Designing a nanobody against a Leptotrichia wadei cupin domain protein

Target, the cupin domain protein: MKKIAKHNHENEEIIFTVLKGKMEIFLNETEKHILVPRDILYFDGVNFINGFALEDSEVSVTLIKNKRIKKGCIL

Starting nanobody, numbered sequentially along the chain: QVQLQESGGGLVQPGGSLRLSCAASGSIGSIEYMGWYRQAPGKQREPVAISASDGSTDYAEPVKGRFTISRDNAQNKVYLQMNSLKPEDTAVYYCWLLPRGARPSSWGQGTQVTVSS

Modelled complex:
């Protein structure tokens, strides 16, 4: 099972999307989201994110800084 | 929840143009961001264009000067004008809208753009 270690992206905004599978995502360890394909989670980068793949999953992350796209990361 | 439907894709020769449309339905509030992503076969979905609520826009480097994002807030539509198309632009194009405070949101089905050399 793949997991996302706790981290944040200060001064950025995050578009987190599930392409395949199912993800359990926590914001600040307390705000829980269960995400499936086609779901998009948008949040301020001051929030810490961590999570777990509940099945074999693929995700895409896009960072926005000063209303401009940064290149996304794959987790 | 927002439901999205992309349209306007097709087959076009290099140097040609296409205009993509995205119709949004469902519970739509004030839009914080809107934009387009694309995904070529075997590649990761990547951002193409973004428009912020203050009217500012940004584009991925490969499409700058060729693509233009626009919106019609009255009809809840987003457009992507694609000019000077290249084979490298071949992909499924997805629109997205991020209403202020909304979570989660959804992707549409996408629309195929094929640029044949």
């Amino acid at each position: 099972m793949k997991k996302i270690a706790k981290h944040n992206h200060e001064n950025e905004e995050i578009i987190f999307t599930v392409l395949k599978g199912k993800m359990e995502i926590f914001l600040n360890e307390t705000e829980k989201h269960i995400l499936v394909p086609r779901d998009i989670l948008y949040f301020d980068g001051v929030n810490f994110i961590n999570g777990f793949a509940l099945e074999d999953s693929e995700v895409s992350v896009t960072l926005i800084k000063n209303k401009r796209i940064k290149k996304g990361c794959i987790l | 929840q927002v439901q999205l439907q992309e349209s306007g894709g097709g087959l076009v020769q290099p140097g040609g143009s296409l205009r993509l449309s995205c119709a949004a339905s469902g519970s739509i509030g004030s839009i914080e961001y809107m934009g387009w992503y694309r995904q070529a076969p075997g590649k990761q979905r990547e951002p193409v264009a973004i428009s912020a609520s203050d009217g500012s826009t940004d584009y991925a480097e490969p499409v700058k000067g060729r693509f233009t994002i626009s919106r019609d807030n009255a009809q809840n539509k987003v457009y992507l004008q694609m000019n000077s198309l290249k084979p490298e632009d071949t992909a499924v194009y997805y629109c997205w809208l991020l209403p202020r405070g909304a979570r989660p949101s959804s992707w549409g089905q996408g629309t195929q753009v094929t640029v044949s050399s």

Every structure and binding effect described here was predicted by computation, not measured.

The first mutant carried L98I in the binder's CDR3. Compared with the starting design, the predicted outcome was a gain. Leucine had rested against target I15 and Y42, whereas isoleucine lay against I40 and Y42. Both are hydrophobic and equal in size, so branching closer to the backbone may simply have fitted this strand surface better. The mutant became the current lead.

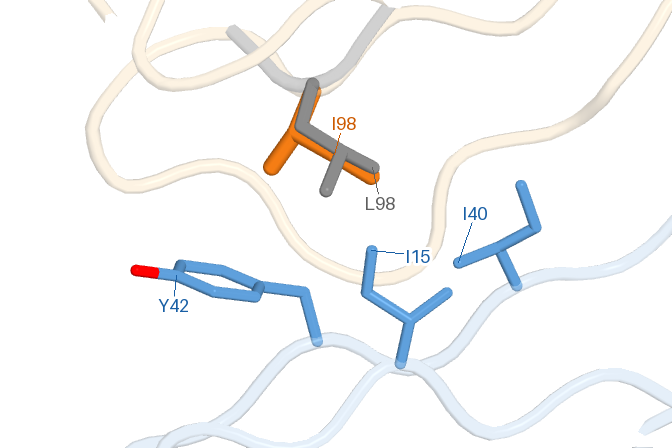
L98I beside target I15, I40 and Y42, with the old side chain in gray, the new one in orange and target residues in blue. In every panel, a dashed line is a polar contact in that particular model; the description keeps to bonds found in a majority of the models.

For I50W, in CDR2, the model reported impaired binding. Isoleucine had made hydrophobic contact with target I64 and I69. With tryptophan the binder could not be placed reliably, so its new contacts were unknown, but the large ring was plausibly too bulky for that spot. The change was dropped.

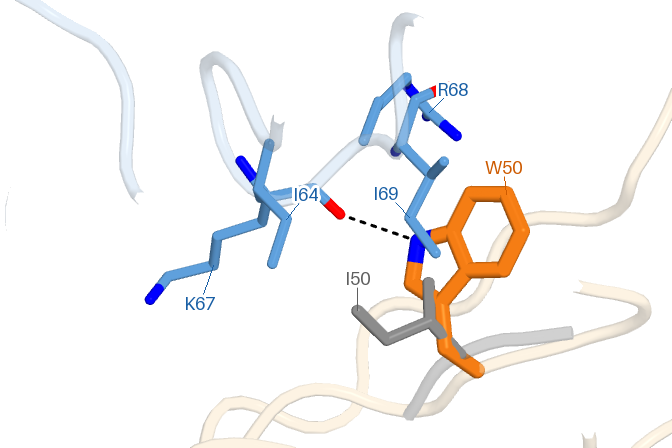
I50W with target I64, K67, R68 and I69.

D58V+S105L+S106T pushed predicted binding sharply downward. In CDR2, D58 had lain against target R68 and hydrogen-bonded to the backbone of I69. In CDR3, S105 had formed a backbone hydrogen bond with target I40, and S106 had grazed R38 and I40. No dependable complex emerged, and this mutant alone could not show which change was responsible. The lead stood.

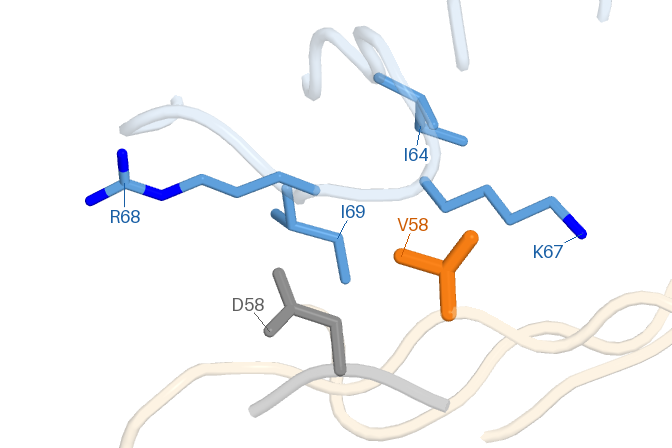
D58V with target I64, K67, R68 and I69.

The binder was next changed by Y33F+D54S+R103Y, and severe impairment was predicted. Y33, in CDR1, had hydrogen-bonded to target E13 while touching Y42, I64 and K67. D54 had contacted target K67, and R103 had formed a salt bridge with E31 beside H33 and L41. The mutant's position on the target was uncertain. It removed a hydroxyl and two charges at once, and any of these could have mattered. None of the changes was kept.

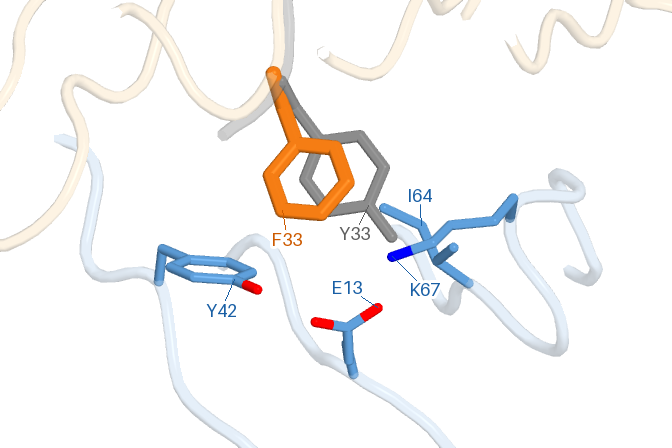
Y33F, laid onto the earlier design's pose, with target E13, Y42, I64 and K67.

D58P amounted to a predicted setback and was discarded. Proline has no carboxylate to hydrogen-bond with the backbone of target I69 or to complement the positive charge of R68, and it also constrains the binder's backbone. These explanations remained inferences, since the model settled on no clear arrangement.

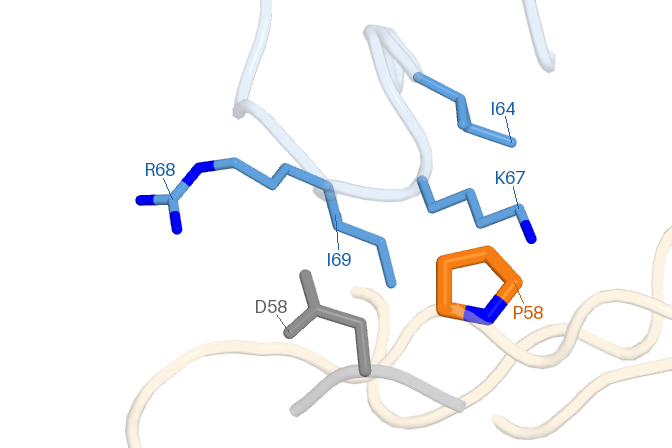
D58P with target I64, K67, R68 and I69.

The computed outcome for D58V alone, relative to the current lead, was a large loss, again without a trustworthy structure. This change was therefore enough to account for the earlier triple mutant's result, although its two companions were not thereby shown to be harmless. Like proline, valine offers nothing polar to target R68 or the I69 backbone. Aspartate stayed.

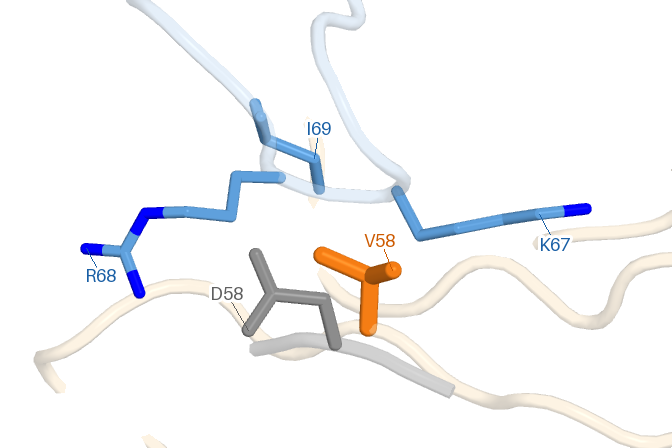
D58V with target K67, R68 and I69.

For A102S+P104I, both in CDR3, the model gave greatly improved binding. A102 had made no lasting contact, and serine only brushed target Y42. P104 had skimmed target L35 and I40, whereas isoleucine settled against H33 and L41. Elsewhere, binder P47 reached target T62, I98 left I40, and E32 lost both its contact with Y42 and its unfavorable proximity to the negatively charged E13. A hydrophobic side chain free of proline's constraint may have seated the loop better, but neither change was tested alone. The pair entered the current lead.

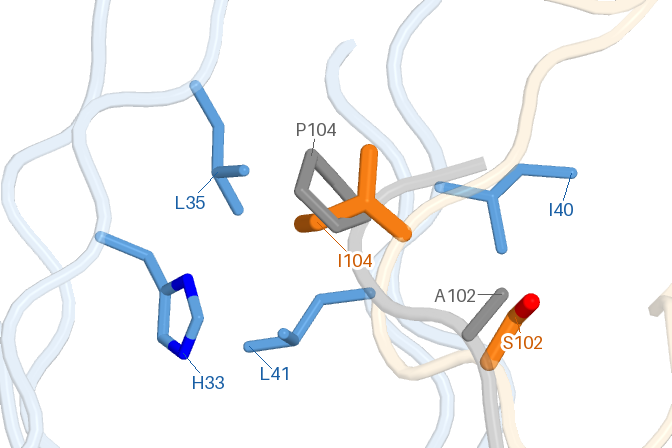
P104I and A102S with target H33, L35, I40 and L41.

Y33I+I98Y+S102A drove predicted binding steeply down. Isoleucine at 33 still touched target Y42 and I64 but lost all contact with E13, including the hydrogen bond. Tyrosine at 98 met Y42 as isoleucine had, and alanine at 102 grazed it as serine had. Binder I50 and T57 gained contact with target R68, and R103 with H33, while W96, W107 and Q109 lost I40, L19 and R38, respectively. The missing hydrogen bond was a reasonable suspect, though not an isolated one. The mutant was set aside.

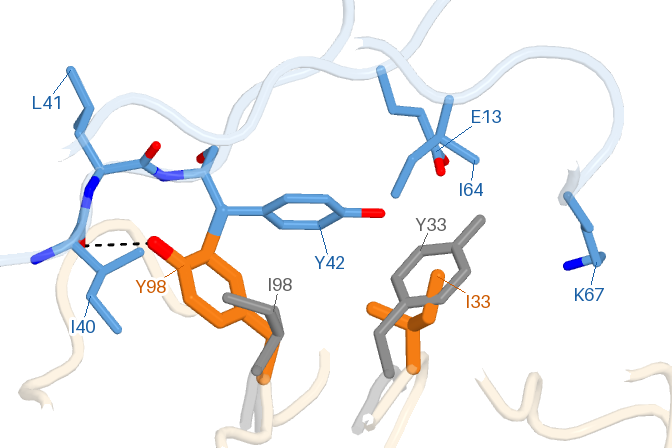
Y33I and I98Y with target E13, I40, L41, Y42, I64 and K67.

When the binder received S105Y, strong impairment followed in the prediction. Tyrosine preserved the backbone hydrogen bond with target I40 and added side-chain contact with I40 and Y42. Binder W107 also gained contact with target T17, but W96 lost I40 and P47 lost T62. The ring may have won its contacts by unsettling other parts of the interface, a reminder that added contact need not help. Serine was retained.

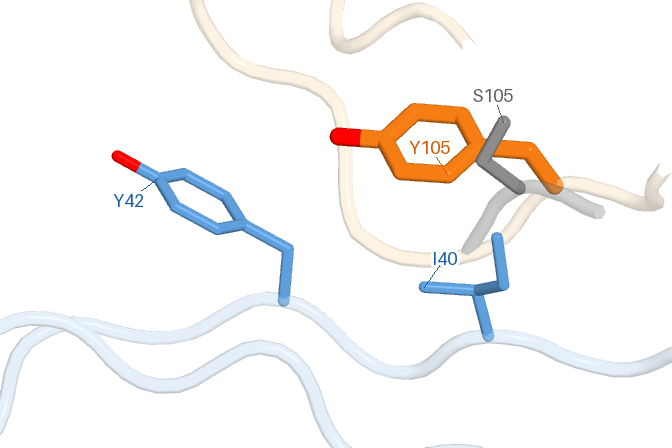
S105Y with target I40 and Y42.

T57A+I98T+P99F was a predicted improvement. Position 57, in CDR2, made no consistent contact with either side chain. Threonine at 98 kept target Y42 and added I15, and phenylalanine at 99 lightly touched Y42 where proline had made no regular contact. Binder R103 exchanged target L41 for H33, and P47 lost T62. Threonine branches as isoleucine does but is smaller, which may have suited the site, although the credit could not be divided. All three changes were carried into the current lead.

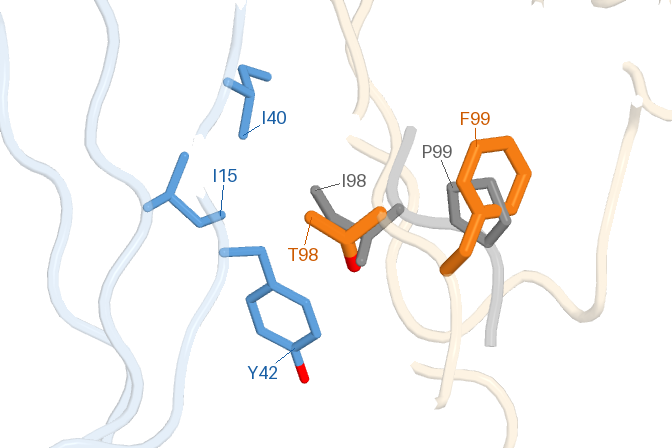
I98T and P99F with target I15, I40 and Y42.

For Y59R, in CDR2, the computed outcome was a wash. Tyrosine had only skimmed target I69, and arginine found no regular partner. A salt bridge appeared between binder E32 and target K67 without any evident benefit. Position 59 seemed peripheral, and the lead was unchanged.

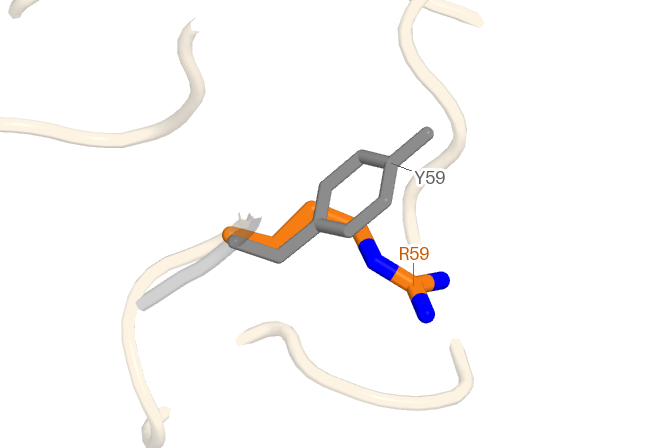
Y59R, with no target residue close enough to be drawn.

For T98D+R103T+I104T, the model indicated badly impaired binding. By this stage R103 lay against target L27, H33 and F43, formed a salt bridge with E31, and made a backbone hydrogen bond with Y42. T98 contacted I15 and Y42, while I104 only lightly touched H33, L35, I40 and L41. The mutant could not be positioned with any certainty. Threonine lacks arginine's reach and charge, and aspartate put a charge beside hydrophobic target residues, so there was more than one plausible cause. The changes were rejected.

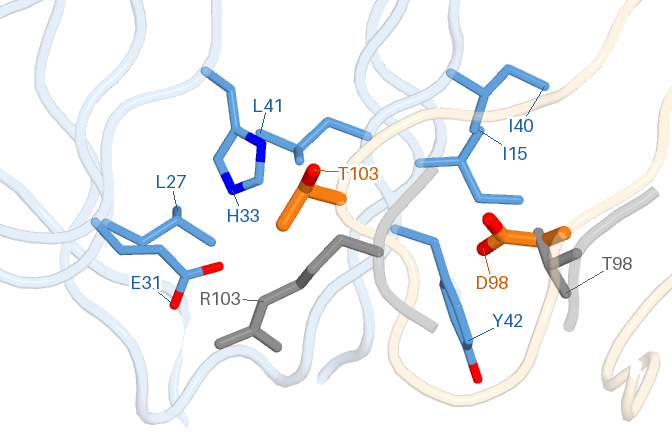
R103T and T98D, laid onto the earlier design's pose, with target I15, L27, E31, H33, I40, L41 and Y42.

I50Y+D58E+W96F sent expected binding far downward. Tyrosine at 50 kept target I64 but lost I69. Glutamate at 58 lost R68 and the hydrogen bond to the I69 backbone, merely brushing K67. Phenylalanine at 96, in CDR3, kept I15 but lost I40. Binder A52 and D54 also left target K67, and W107 left L19 while gaining a hydrogen bond to R38. Keeping the negative charge at 58 had not preserved its contacts, perhaps because length mattered too, though the other changes confounded this reading. The lead stood.

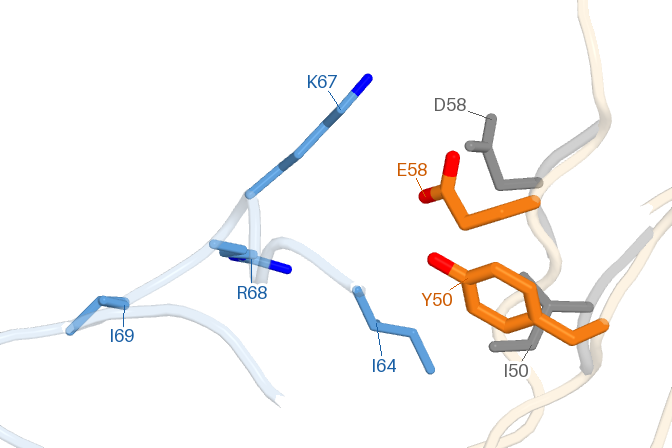
I50Y and D58E with target I64, K67, R68 and I69.

The binder was then changed by S105G, with marked impairment predicted. The backbone hydrogen bond to target I40 survived, and the only contact lost was between binder T98 and target I15. That hardly explained so large an effect. Glycine may have loosened the loop where tyrosine had crowded it, so serine again stayed.

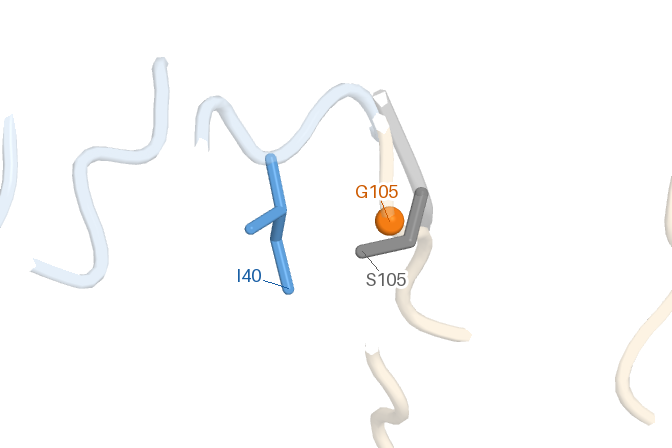
S105G with target I40.

T98L was a major predicted setback. Leucine kept target Y42 but lost I15. Binder R103 shifted from target H33 and F43 toward E31 and L41, and I104 pressed closer to L41. Leucine had now fared worse than both isoleucine and threonine in direct comparisons, suggesting that branching next to the backbone helped shape this loop. Contact with I15 could not be the whole explanation, because L98I had improved the prediction while giving it up. Threonine remained.

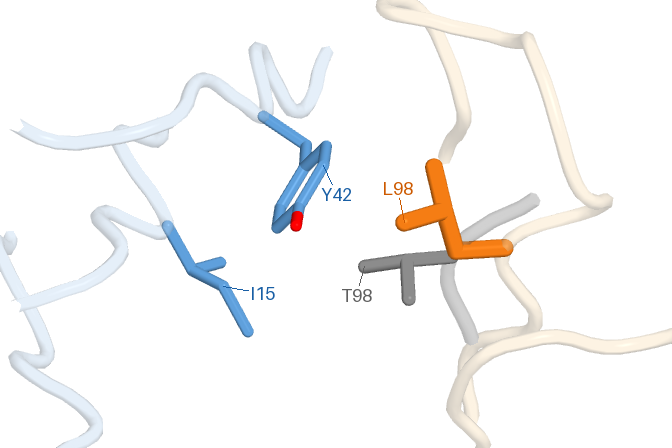
T98L with target I15 and Y42.

The predicted outcome for Y33E, against the current lead, was a heavy loss, and no reliable complex was obtained. Tyrosine had hydrogen-bonded to target E13 and rested against Y42 and I64. Glutamate removed the ring and would have brought a negative charge near E13. Every mutant lacking this tyrosine had fared much worse, consistent with a role for its hydroxyl, though only this one isolated the position. It was not kept.

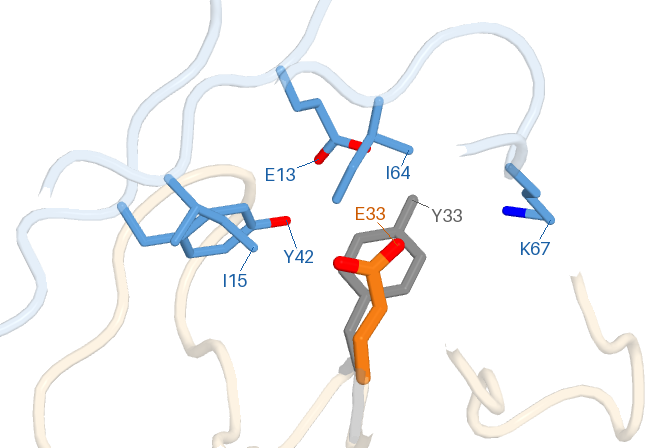
Y33E, laid onto the earlier design's pose, with target E13, I15, Y42, I64 and K67.

The best design overall differed from the start by T57A+L98T+P99F+A102S+P104I. It was predicted to bind far better, with a confidently modelled interface.

Final nanobody: QVQLQESGGGLVQPGGSLRLSCAASGSIGSIEYMGWYRQAPGKQREPVAISASDGSADYAEPVKGRFTISRDNAQNKVYLQMNSLKPEDTAVYYCWLTFRGSRISSWGQGTQVTVSS

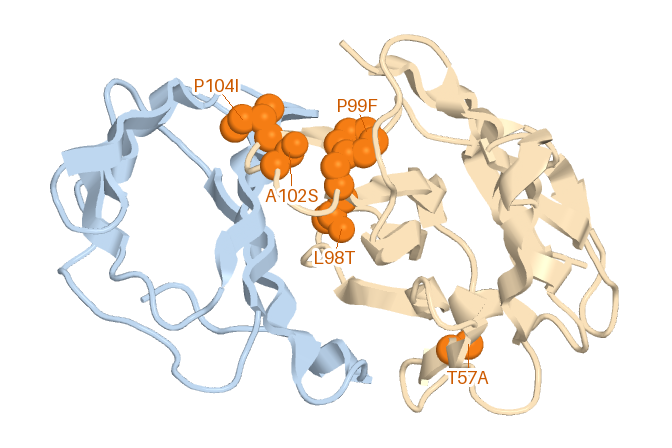
The whole final complex, with the target in pale blue, the binder in pale orange and side chains that differ from the start as orange spheres.

For this target, the predictions favored a CDR3 laid along the strand running from R38 to F43, held by backbone hydrogen bonds from binder R103, S105 and framework W107. They favored serine at 105, a compact side chain branched near the backbone at 98 facing target I15 and Y42, and a long, positive arginine at 103 reaching target E31. Serine at 102 with isoleucine at 104, and alanine at 57 with phenylalanine at 99, were supported only within their combinations. Binder W96 covered target I15 and I40, and Y37 and W107 hydrogen-bonded to T62 and T17, though none of these was tested alone.

Beyond CDR3, the predictions favored tyrosine at 33 to bond with target E13, a moderately sized aliphatic residue at 50 against I64 and I69, and aspartate at 58 beside R68 and the I69 backbone. They argued against large rings at 50 or 105, glycine at 105, leucine at 98, a negative charge at 33 and nonpolar replacements at 58.